Client: The target is the TIR domain of human MyD88 (myeloid differentiation primary response protein).

Target sequence: ERFDAFICYCPSDIQFVQEMIRQLEQTNYRLKLCVSDRDVLPGTCVWSIASELIEKRCRRMVVVVSDDYLQSKECDFQTKFALSLSPGAHQKRLIPIKYKAMKKEFPSILRFITVCDYTNPCTKSWFWTRLAKAL

Starting minibinder: GLQELLEERAELRQFIEHYKHRIRKTKGFKEETKQMIRDLENSPEGNSPRGKRQIAMAKWVVRFVARQIRKSQRSLVRTKVDLARTIAEIANH

Predicted starting complex, target first:
């Protein structure tokens, strides 16, 4: 089975992830999302199993970046792994999303990657369309 | 034309910086993952079924990342050669 995107997030950001699922899977876009709590077997180590699943079965990896996300060692590992998926000049598989204000600086490891910014009022009405086209 | 060569030079320089950055960070990640394996192997948790699965998948990640680093290194070398050629072409205009 192949997914359009694996969604990497921390539990505190679940409400945004639920809206993303609604917008991308259940409306006109009909994208197939792999969400770790839903699509990974209970009791498995998401860290270890997700890496091979992401590489082999997911076209993209979406990272929902927040202050809580940046404190998670598991999320840090998955972000670093995702960066290795595209060895060429263009990072094509990792899509970072900023959806709310953050106190922490955005990670330097992501500085060459365009961020999908849900907080930008100029583009918010088009956010889901633009995200779906990127996936 | 000269304008196209100048644009190509700028693009190649950008690619070189992106490759250098990615290789450096990916090598660091590889070493972090190796250290995680050593830490698990030296702990009682490493003998548990969960710990054994973590070690196996971390070893897979190390091998995968090593292959990706080599791909990026080869691309970096090719890009540097292309840049040198473009610079020479600009100098001959």
């Amino acid at each position: 089975e192949r997914f359009d995107a694996f969604i990497c997030y921390c539990p505190s950001d679940i409400q945004f992830v639920q809206e993303m699922i609604r917008q991308l899977e259940q409306t006109n876009y009909r994208l197939k999302l792999c969400v770790s709590d839903r699509d990974v077997l209970p009791g498995t180590c998401v860290w270890s199993i997700a890496s091979e699943l992401i590489e082999k079965r997911c076209r993209r990896m979406v990272v929902v970046v927040s202050d809580d996300y940046l404190q998670s060692k598991e999320c840090d590992f998955q972000t670093k792994f995702a960066l290795s998926l595209s060895p060429g000049a263009h990072q094509k598989r990792l899509i970072p999303i900023k959806y709310k204000a953050m106190k922490k600086e955005f990670p330097s490891i992501l500085r060459f990657i365009t961020v999908c910014d849900y907080t930008n009022p100029c583009t918010k009405s088009w956010f889901w369309t633009r995200l779906a086209k990127a996936l | 034309g000269l304008q196209e060569l100048l644009e190509e030079r700028a693009e190649l320089r950008q690619f070189i910086e992106h490759y250098k950055h990615r290789i450096r960070k990916t090598k660091g990640f590889k070493e972090e993952t190796k250290q995680m394996i050593r830490d698990l192997e030296n702990s009682p948790e490493g003998n548990s079924p969960r710990g054994k699965r973590q070690i196996a998948m971390a070893k897979w990640v190390v091998r995968f990342v090593a292959r990706q680093i080599r791909k990026s290194q080869r691309s970096l070398v090719r890009t540097k050669v292309d840049l040198a050629r473009t610079i020479a072409e600009i100098a001959n205009h």

Consultant: The structures are predicted and every binding outcome is calculated from them, so nothing here is measured.

Client: The first round puts tryptophan in place of the binder's Ser72, which hydrogen-bonds from helix 2 to the backbone of target Pro87. What happens?

Consultant: It is a predicted loss, so serine stays. The tryptophan lies against target Ser84 and Pro87 and bonds to the backbone there, but binder Phe15 and Tyr19 lose their packing on target Ala89. Accommodating the large ring may disturb helix 1.

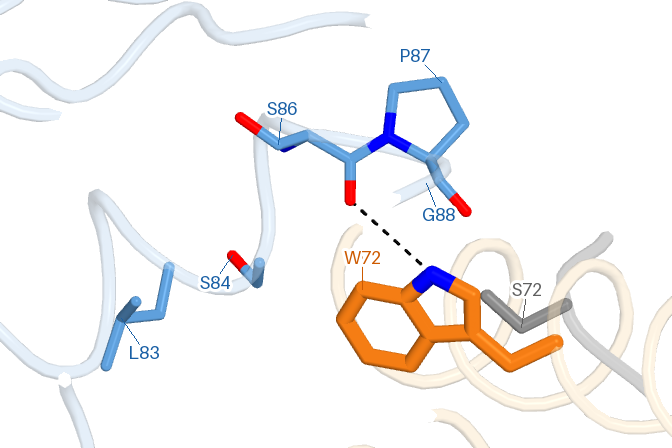
Tryptophan (orange) in place of Ser72 (gray), with target residues including Ser84, Ser86 and Pro87 in blue. Throughout, dashed lines are the polar contacts of just the one model drawn; some don't hold up in repeat predictions, and the text doesn't count them.

Client: What about asparagine in place of Thr26, which grazes target Ser84, together with lysine in place of Ala58, which has no regular contact?

Consultant: The calculation favors the pair, and this becomes the working design. Asn26 settles against target Ser84, while Lys58 just reaches target Phe77. A polar amide plausibly suits the serine, but neither mutation can take the credit alone.

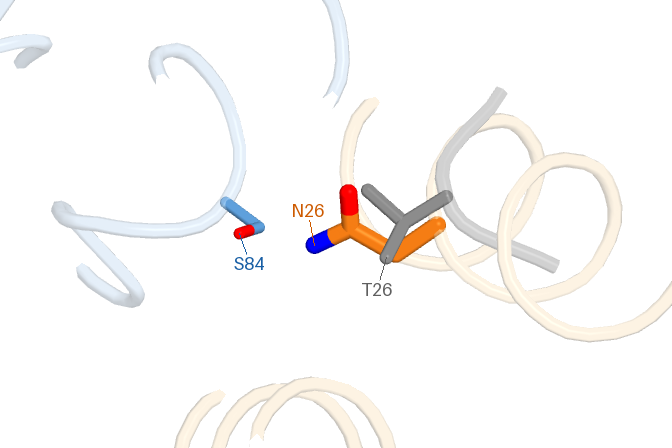
Asparagine in place of Thr26, beside target Ser84.

Client: And valine in place of Gln54, a helix 2 residue resting on target Trp47?

Consultant: The prediction is essentially unchanged, and glutamine is kept. Valine meets target Ser48 instead, and contacts elsewhere come and go, perhaps balancing out.

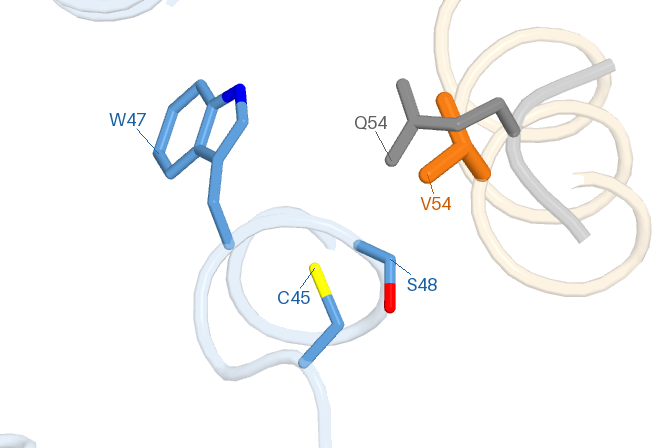
Valine in place of Gln54, with target Cys45, Trp47 and Ser48.

Client: Binder Phe29, on helix 1, sits against target Phe77, Lys80 and Phe81. How does aspartate fare in its place?

Consultant: It is predicted to bind far more weakly, and the binder cannot be placed reliably. A possible salt bridge to target Lys80 seems a poor exchange for aromatic packing, since burying a charge between phenylalanines is costly.

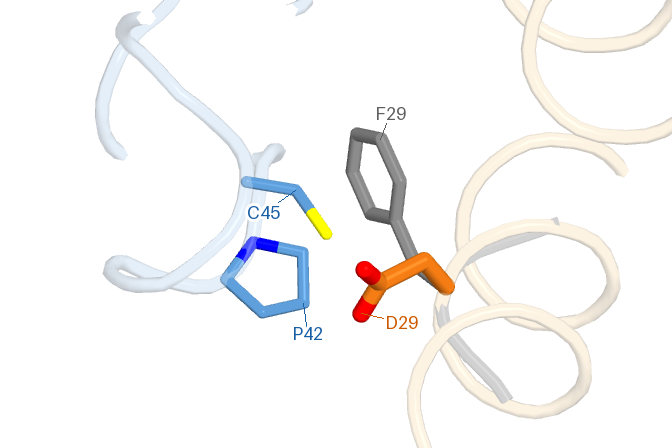
Aspartate in place of Phe29, with target Pro42 and Cys45 and the earlier binder overlaid on the new pose.

Client: On helix 2, binder Phe64 contacts target Glu55, Phe81, Ser84 and Leu85. What does tyrosine do in its place?

Consultant: It brings a large predicted loss. The ring still meets target Glu55, Phe81 and Leu85 but leaves Ser84, and binder Phe15 and Tyr19 lose packing on the target loop from Gly88 to His90. The added hydroxyl may be hard to fit or bury without shifting the binder.

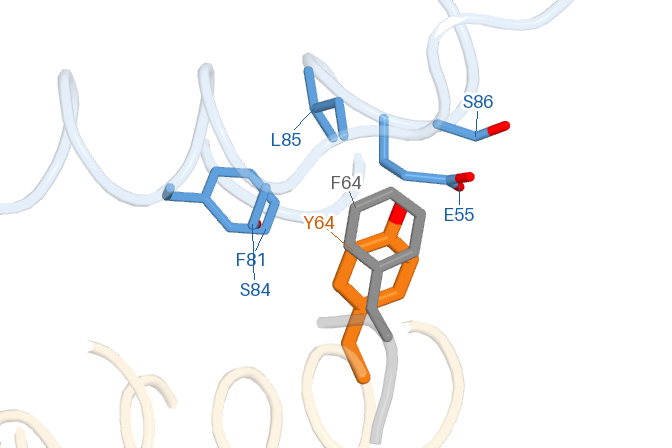
Tyrosine in place of Phe64, among target Glu55, Phe81, Ser84 and Leu85.

Client: How about leucine in place of Asn26, which lies against target Ser84?

Consultant: The calculation strongly disfavors it and yields no dependable arrangement of the complex. Threonine and asparagine are both accommodated here, which suggests a need for something compact and polar.

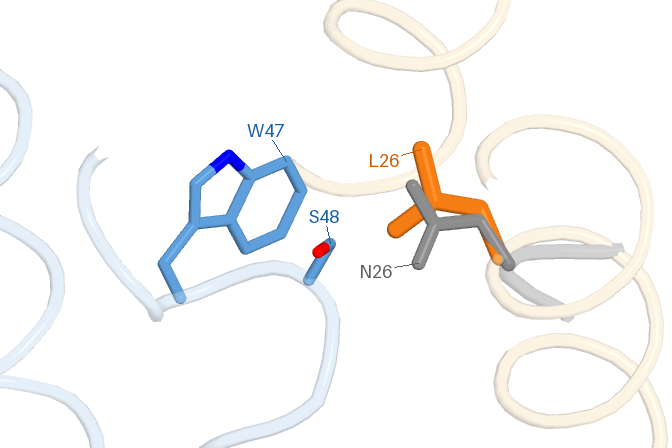
Leucine in place of Asn26, with target Trp47 and Ser48 and the earlier binder superimposed on the new pose.

Client: Binder Glu32 forms a salt bridge with target Lys80 but sits near the negative charge of target Asp76. What if aspartate takes its place?

Consultant: Predicted binding falls sharply, and the binder's position becomes uncertain. The charge is the same, so reach probably matters: a side chain one carbon shorter may miss the lysine while still feeling the repulsion.

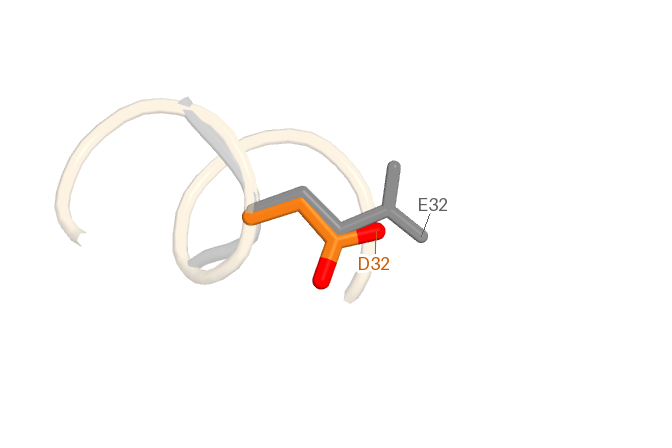
Aspartate in place of Glu32, with the earlier binder overlaid on the new pose and no target residue near enough to draw.

Client: This round has leucine in place of Tyr19 and aspartate in place of Lys58. The tyrosine covers target Gly88 and Ala89 and hydrogen-bonds to the latter's backbone; the lysine brushes target Phe77.

Consultant: Together they give a large predicted loss, with no trustworthy model of the contacts. Leucine lacks the tyrosine's hydroxyl, and aspartate may be unwelcome beside a phenylalanine. Either or both could be responsible.

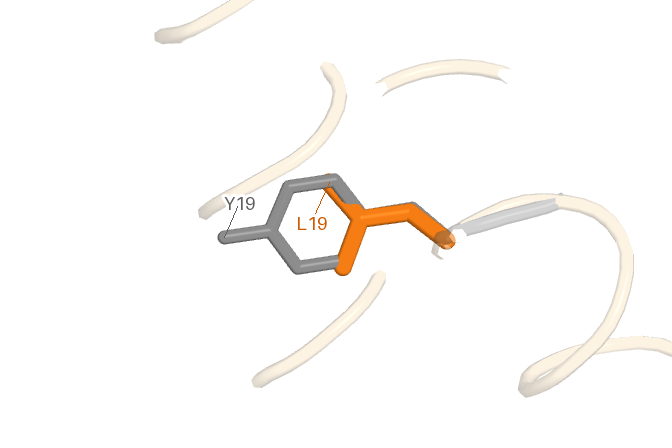
Leucine in place of Tyr19, with the earlier binder laid over the new pose and no target residue within drawing range.

Client: What of tyrosine in place of Gln54, next to target Trp47, plus isoleucine in place of Met57, which touches target Ser51 and Phe77?

Consultant: That variant is predicted to bind much more weakly, so the working design stands. Its placement is too uncertain to read contacts from. A bulky ring and a branched chain may fit less easily than two flexible side chains, though their effects cannot be separated.

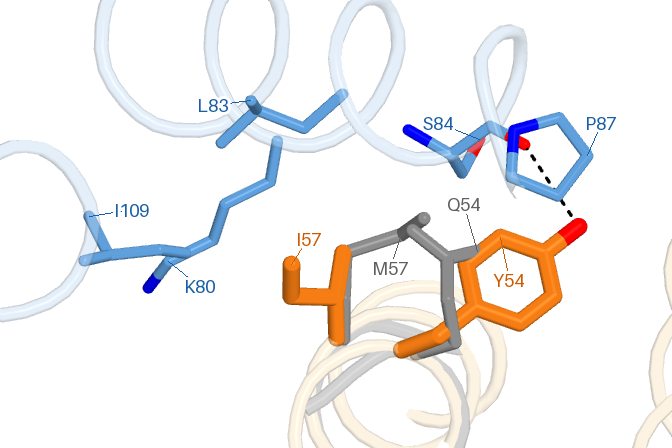
Isoleucine in place of Met57 and tyrosine in place of Gln54, with target Lys80, Leu83 and Ser84 and the earlier binder overlaid on the new pose.

Client: Next is methionine in place of His18, which in the working design only skims target Ala89 and Phe112.

Consultant: This is a predicted gain, and it is carried forward. Met18 packs against both residues. Farther along helix 1, binder His21 gains contacts with target Ser108 and Ile109, and binder Lys25 with target Leu83. A nonpolar side chain probably suits the alanine and phenylalanine better than histidine's polar ring does.

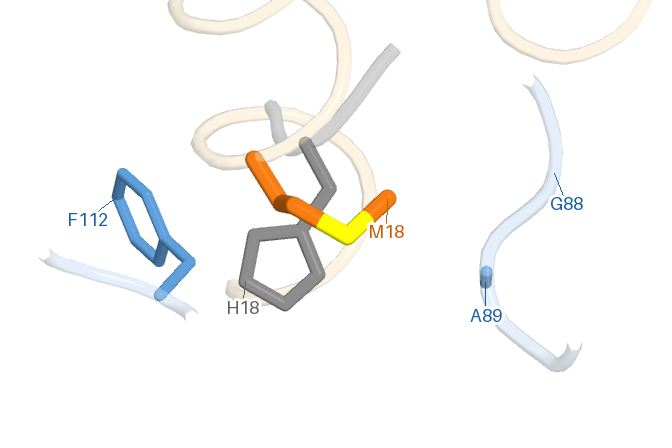
Methionine in place of His18, with target Gly88, Ala89 and Phe112.

Client: Now take serine in place of Tyr19, the partner of target Gly88 and Ala89, with histidine in place of Lys25, which lies on target Leu83 and Ile109.

Consultant: The calculation disfavors this pair, so neither is kept. His25 retains the lysine's partners and adds target Lys80, whereas Ser19 hardly reaches target Ala89 and lacks the backbone hydrogen bond. Losing the tyrosine looks the likelier cause, but that mutation is not tested alone.

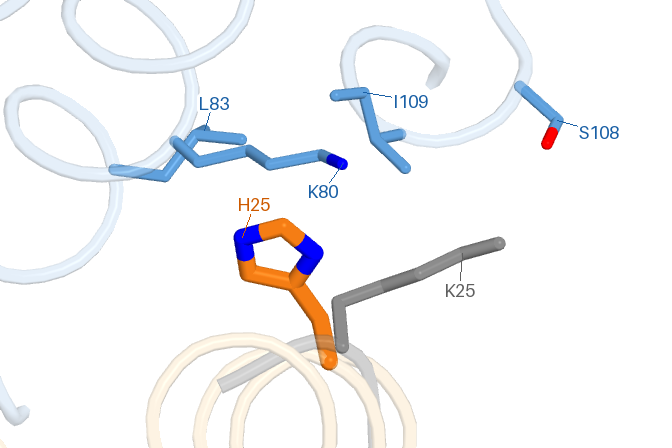
Histidine in place of Lys25, with target Lys80, Leu83, Ser108 and Ile109.

Client: And glycine in place of Glu17, which leans on target Phe112, with tyrosine in place of Val61, which meets target Phe77?

Consultant: The predicted loss is large, and no convincing complex emerges. Glycine tends to destabilize helices, and tyrosine may overfill the valine's space. Which matters more is unresolved.

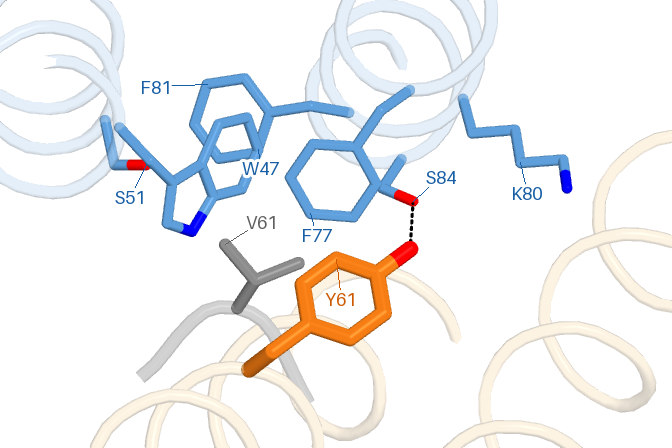
Tyrosine in place of Val61, with target residues including Trp47, Phe77 and Phe81.

Client: Binder Ser75 has no lasting contact with the target. Does glutamate in its place matter?

Consultant: The calculation finds little difference, so serine remains. Glutamate makes no consistent contact either, which probably explains the tolerance despite some rearranged contacts along helix 2.

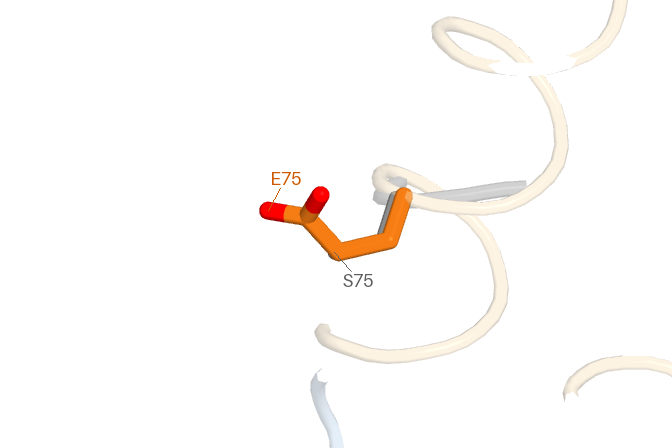
Glutamate in place of Ser75, with no target residue close enough to show.

Client: What about tyrosine in place of Phe29, the ring against target Phe77, Lys80 and Phe81?

Consultant: It is heavily disfavored by the calculation, leaving the binding geometry in doubt. Taken with the aspartate result, this suggests a snug, nonpolar site where even an added hydroxyl is costly.

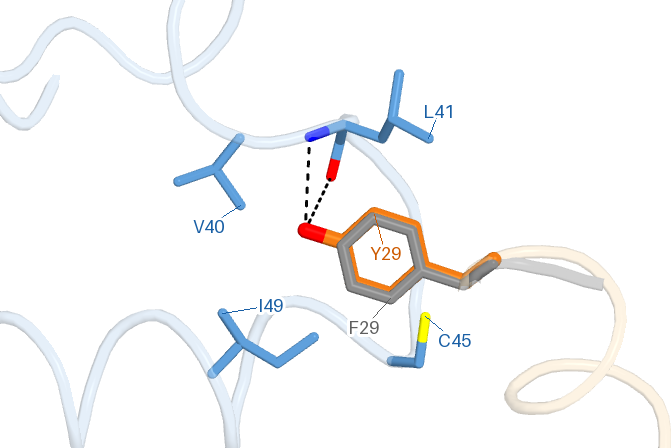
Tyrosine in place of Phe29, with target Val40, Leu41, Cys45 and Ile49 and the earlier binder superimposed on the new pose.

Client: How does valine do in place of Lys25, which rests on target Leu83 and Ile109?

Consultant: It is predicted to bind slightly more tightly and joins the working design. Valine keeps both hydrophobic partners and may suit them better than a charged residue. Possibly limiting the benefit, binder His21 loses its hydrogen bond to target Ser108, and binder Arg24 comes near the like charge of target Arg111.

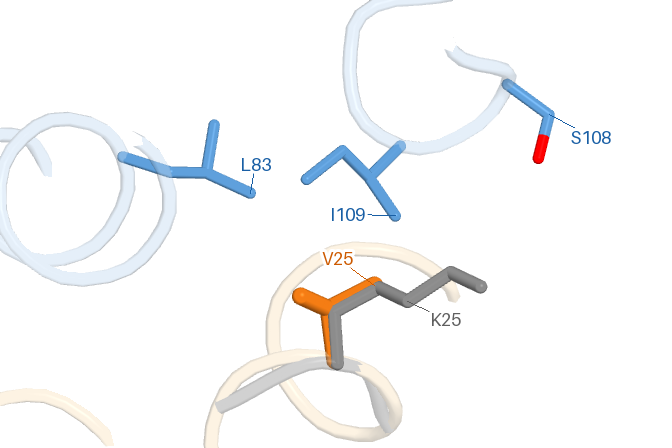
Valine in place of Lys25, with target Leu83, Ser108 and Ile109.

Client: And glutamate in place of Arg53, which has no persistent partner on the target?

Consultant: Predicted binding stays about level, and arginine is retained. Glu53 touches target Cys45 and makes a backbone hydrogen bond to target Ser48, but binder Lys58 and Val61 lose packing on target Phe77 and Phe81, respectively. The new contacts may merely offset the lost ones.

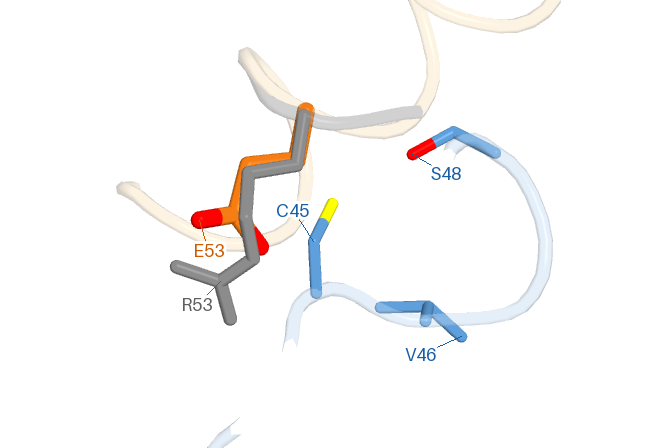
Glutamate in place of Arg53, with target Cys45, Val46 and Ser48.

Client: Consider tryptophan in place of Lys58, now packed against target Phe77, and tyrosine in place of Gln68, which bonds to the backbone of target Ser84 and touches target Pro87.

Consultant: Much weaker binding is predicted, with no reliable placement of the binder. The large rings may crowd the interface, or the glutamine's hydrogen bond may be missed. Neither mutation can be singled out.

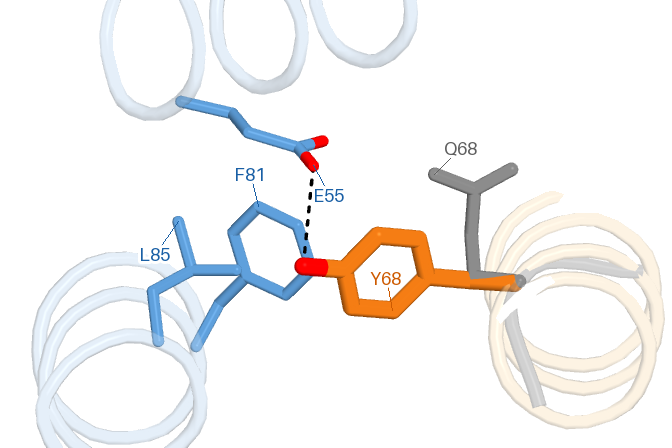
Tyrosine in place of Gln68, with target Glu55, Phe81 and Leu85 and the earlier binder overlaid on the new pose.

Client: What happens with serine in place of Arg50, which lightly touches target Cys45 and Trp47?

Consultant: There is no appreciable predicted change, and the mutation is not adopted. Serine only grazes target Cys45, so this position appears peripheral.

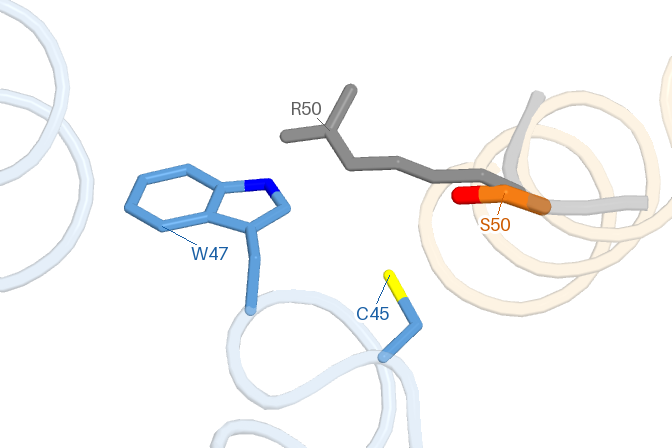
Serine in place of Arg50, with target Cys45 and Trp47.

Client: And isoleucine in place of Met18, which sits against target Ala89 and Phe112?

Consultant: The two come out about even in the calculation, so methionine stays. Isoleucine keeps both contacts, suggesting that nonpolar character matters more here than exact shape.

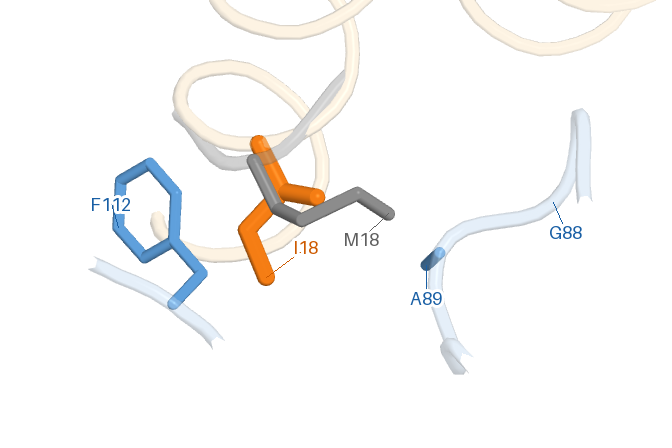
Isoleucine in place of Met18, with target Gly88, Ala89 and Phe112.

Client: Which design ranks best overall?

Consultant: The working design, with methionine in place of His18, valine in place of Lys25, asparagine in place of Thr26 and lysine in place of Ala58. It is predicted to bind far more tightly than the start, and its interface is modelled with confidence.

Its sequence: GLQELLEERAELRQFIEMYKHRIRVNKGFKEETKQMIRDLENSPEGNSPRGKRQIAMKKWVVRFVARQIRKSQRSLVRTKVDLARTIAEIANH

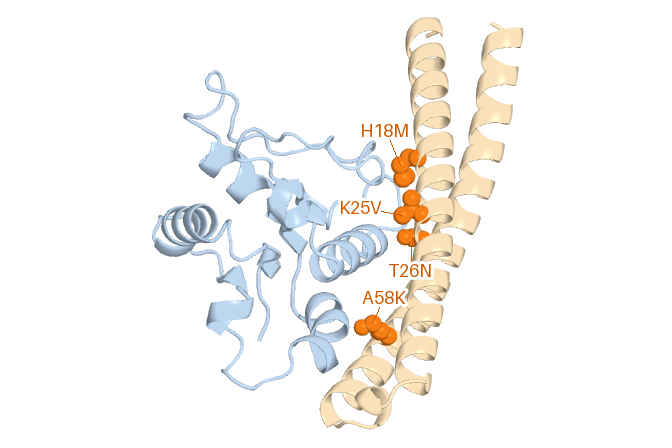
The whole final complex, with the target pale blue, the binder pale orange and the side chains that differ from the start as orange spheres.

Client: So what does this target want from a binder?

Consultant: The predictions favor two helices presenting a nonpolar face to target Phe77, Phe81 and Leu85. Binder Phe29 and Phe64 are central, with Met57, Trp60 and Val61 alongside. On helix 1, they also favor methionine or isoleucine at position 18, against target Ala89 and Phe112, and slightly prefer valine to lysine at 25, against target Leu83 and Ile109.

Among the binder's polar contacts, the favored choices are glutamate at 32, long enough to reach target Lys80, and a compact polar residue at 26, beside target Ser84. Binder Tyr19, Arg22, Gln68 and Ser72 hydrogen-bond to the target backbone from Ser84 to Ala89 and look worth preserving, although Arg22 is never varied and Tyr19 and Gln68 change only in pairs. Binder positions 50, 53, 54 and 75 each accept a single mutation with little predicted effect.

The predictions argue against tyrosine at binder positions 29 or 64, aspartate at 29 or 32, leucine at 26 and tryptophan at 72. Paired mutations that add large rings to helix 2 are disfavored too. Near the center of this interface, even one extra hydroxyl or one missing carbon can bring a large predicted loss.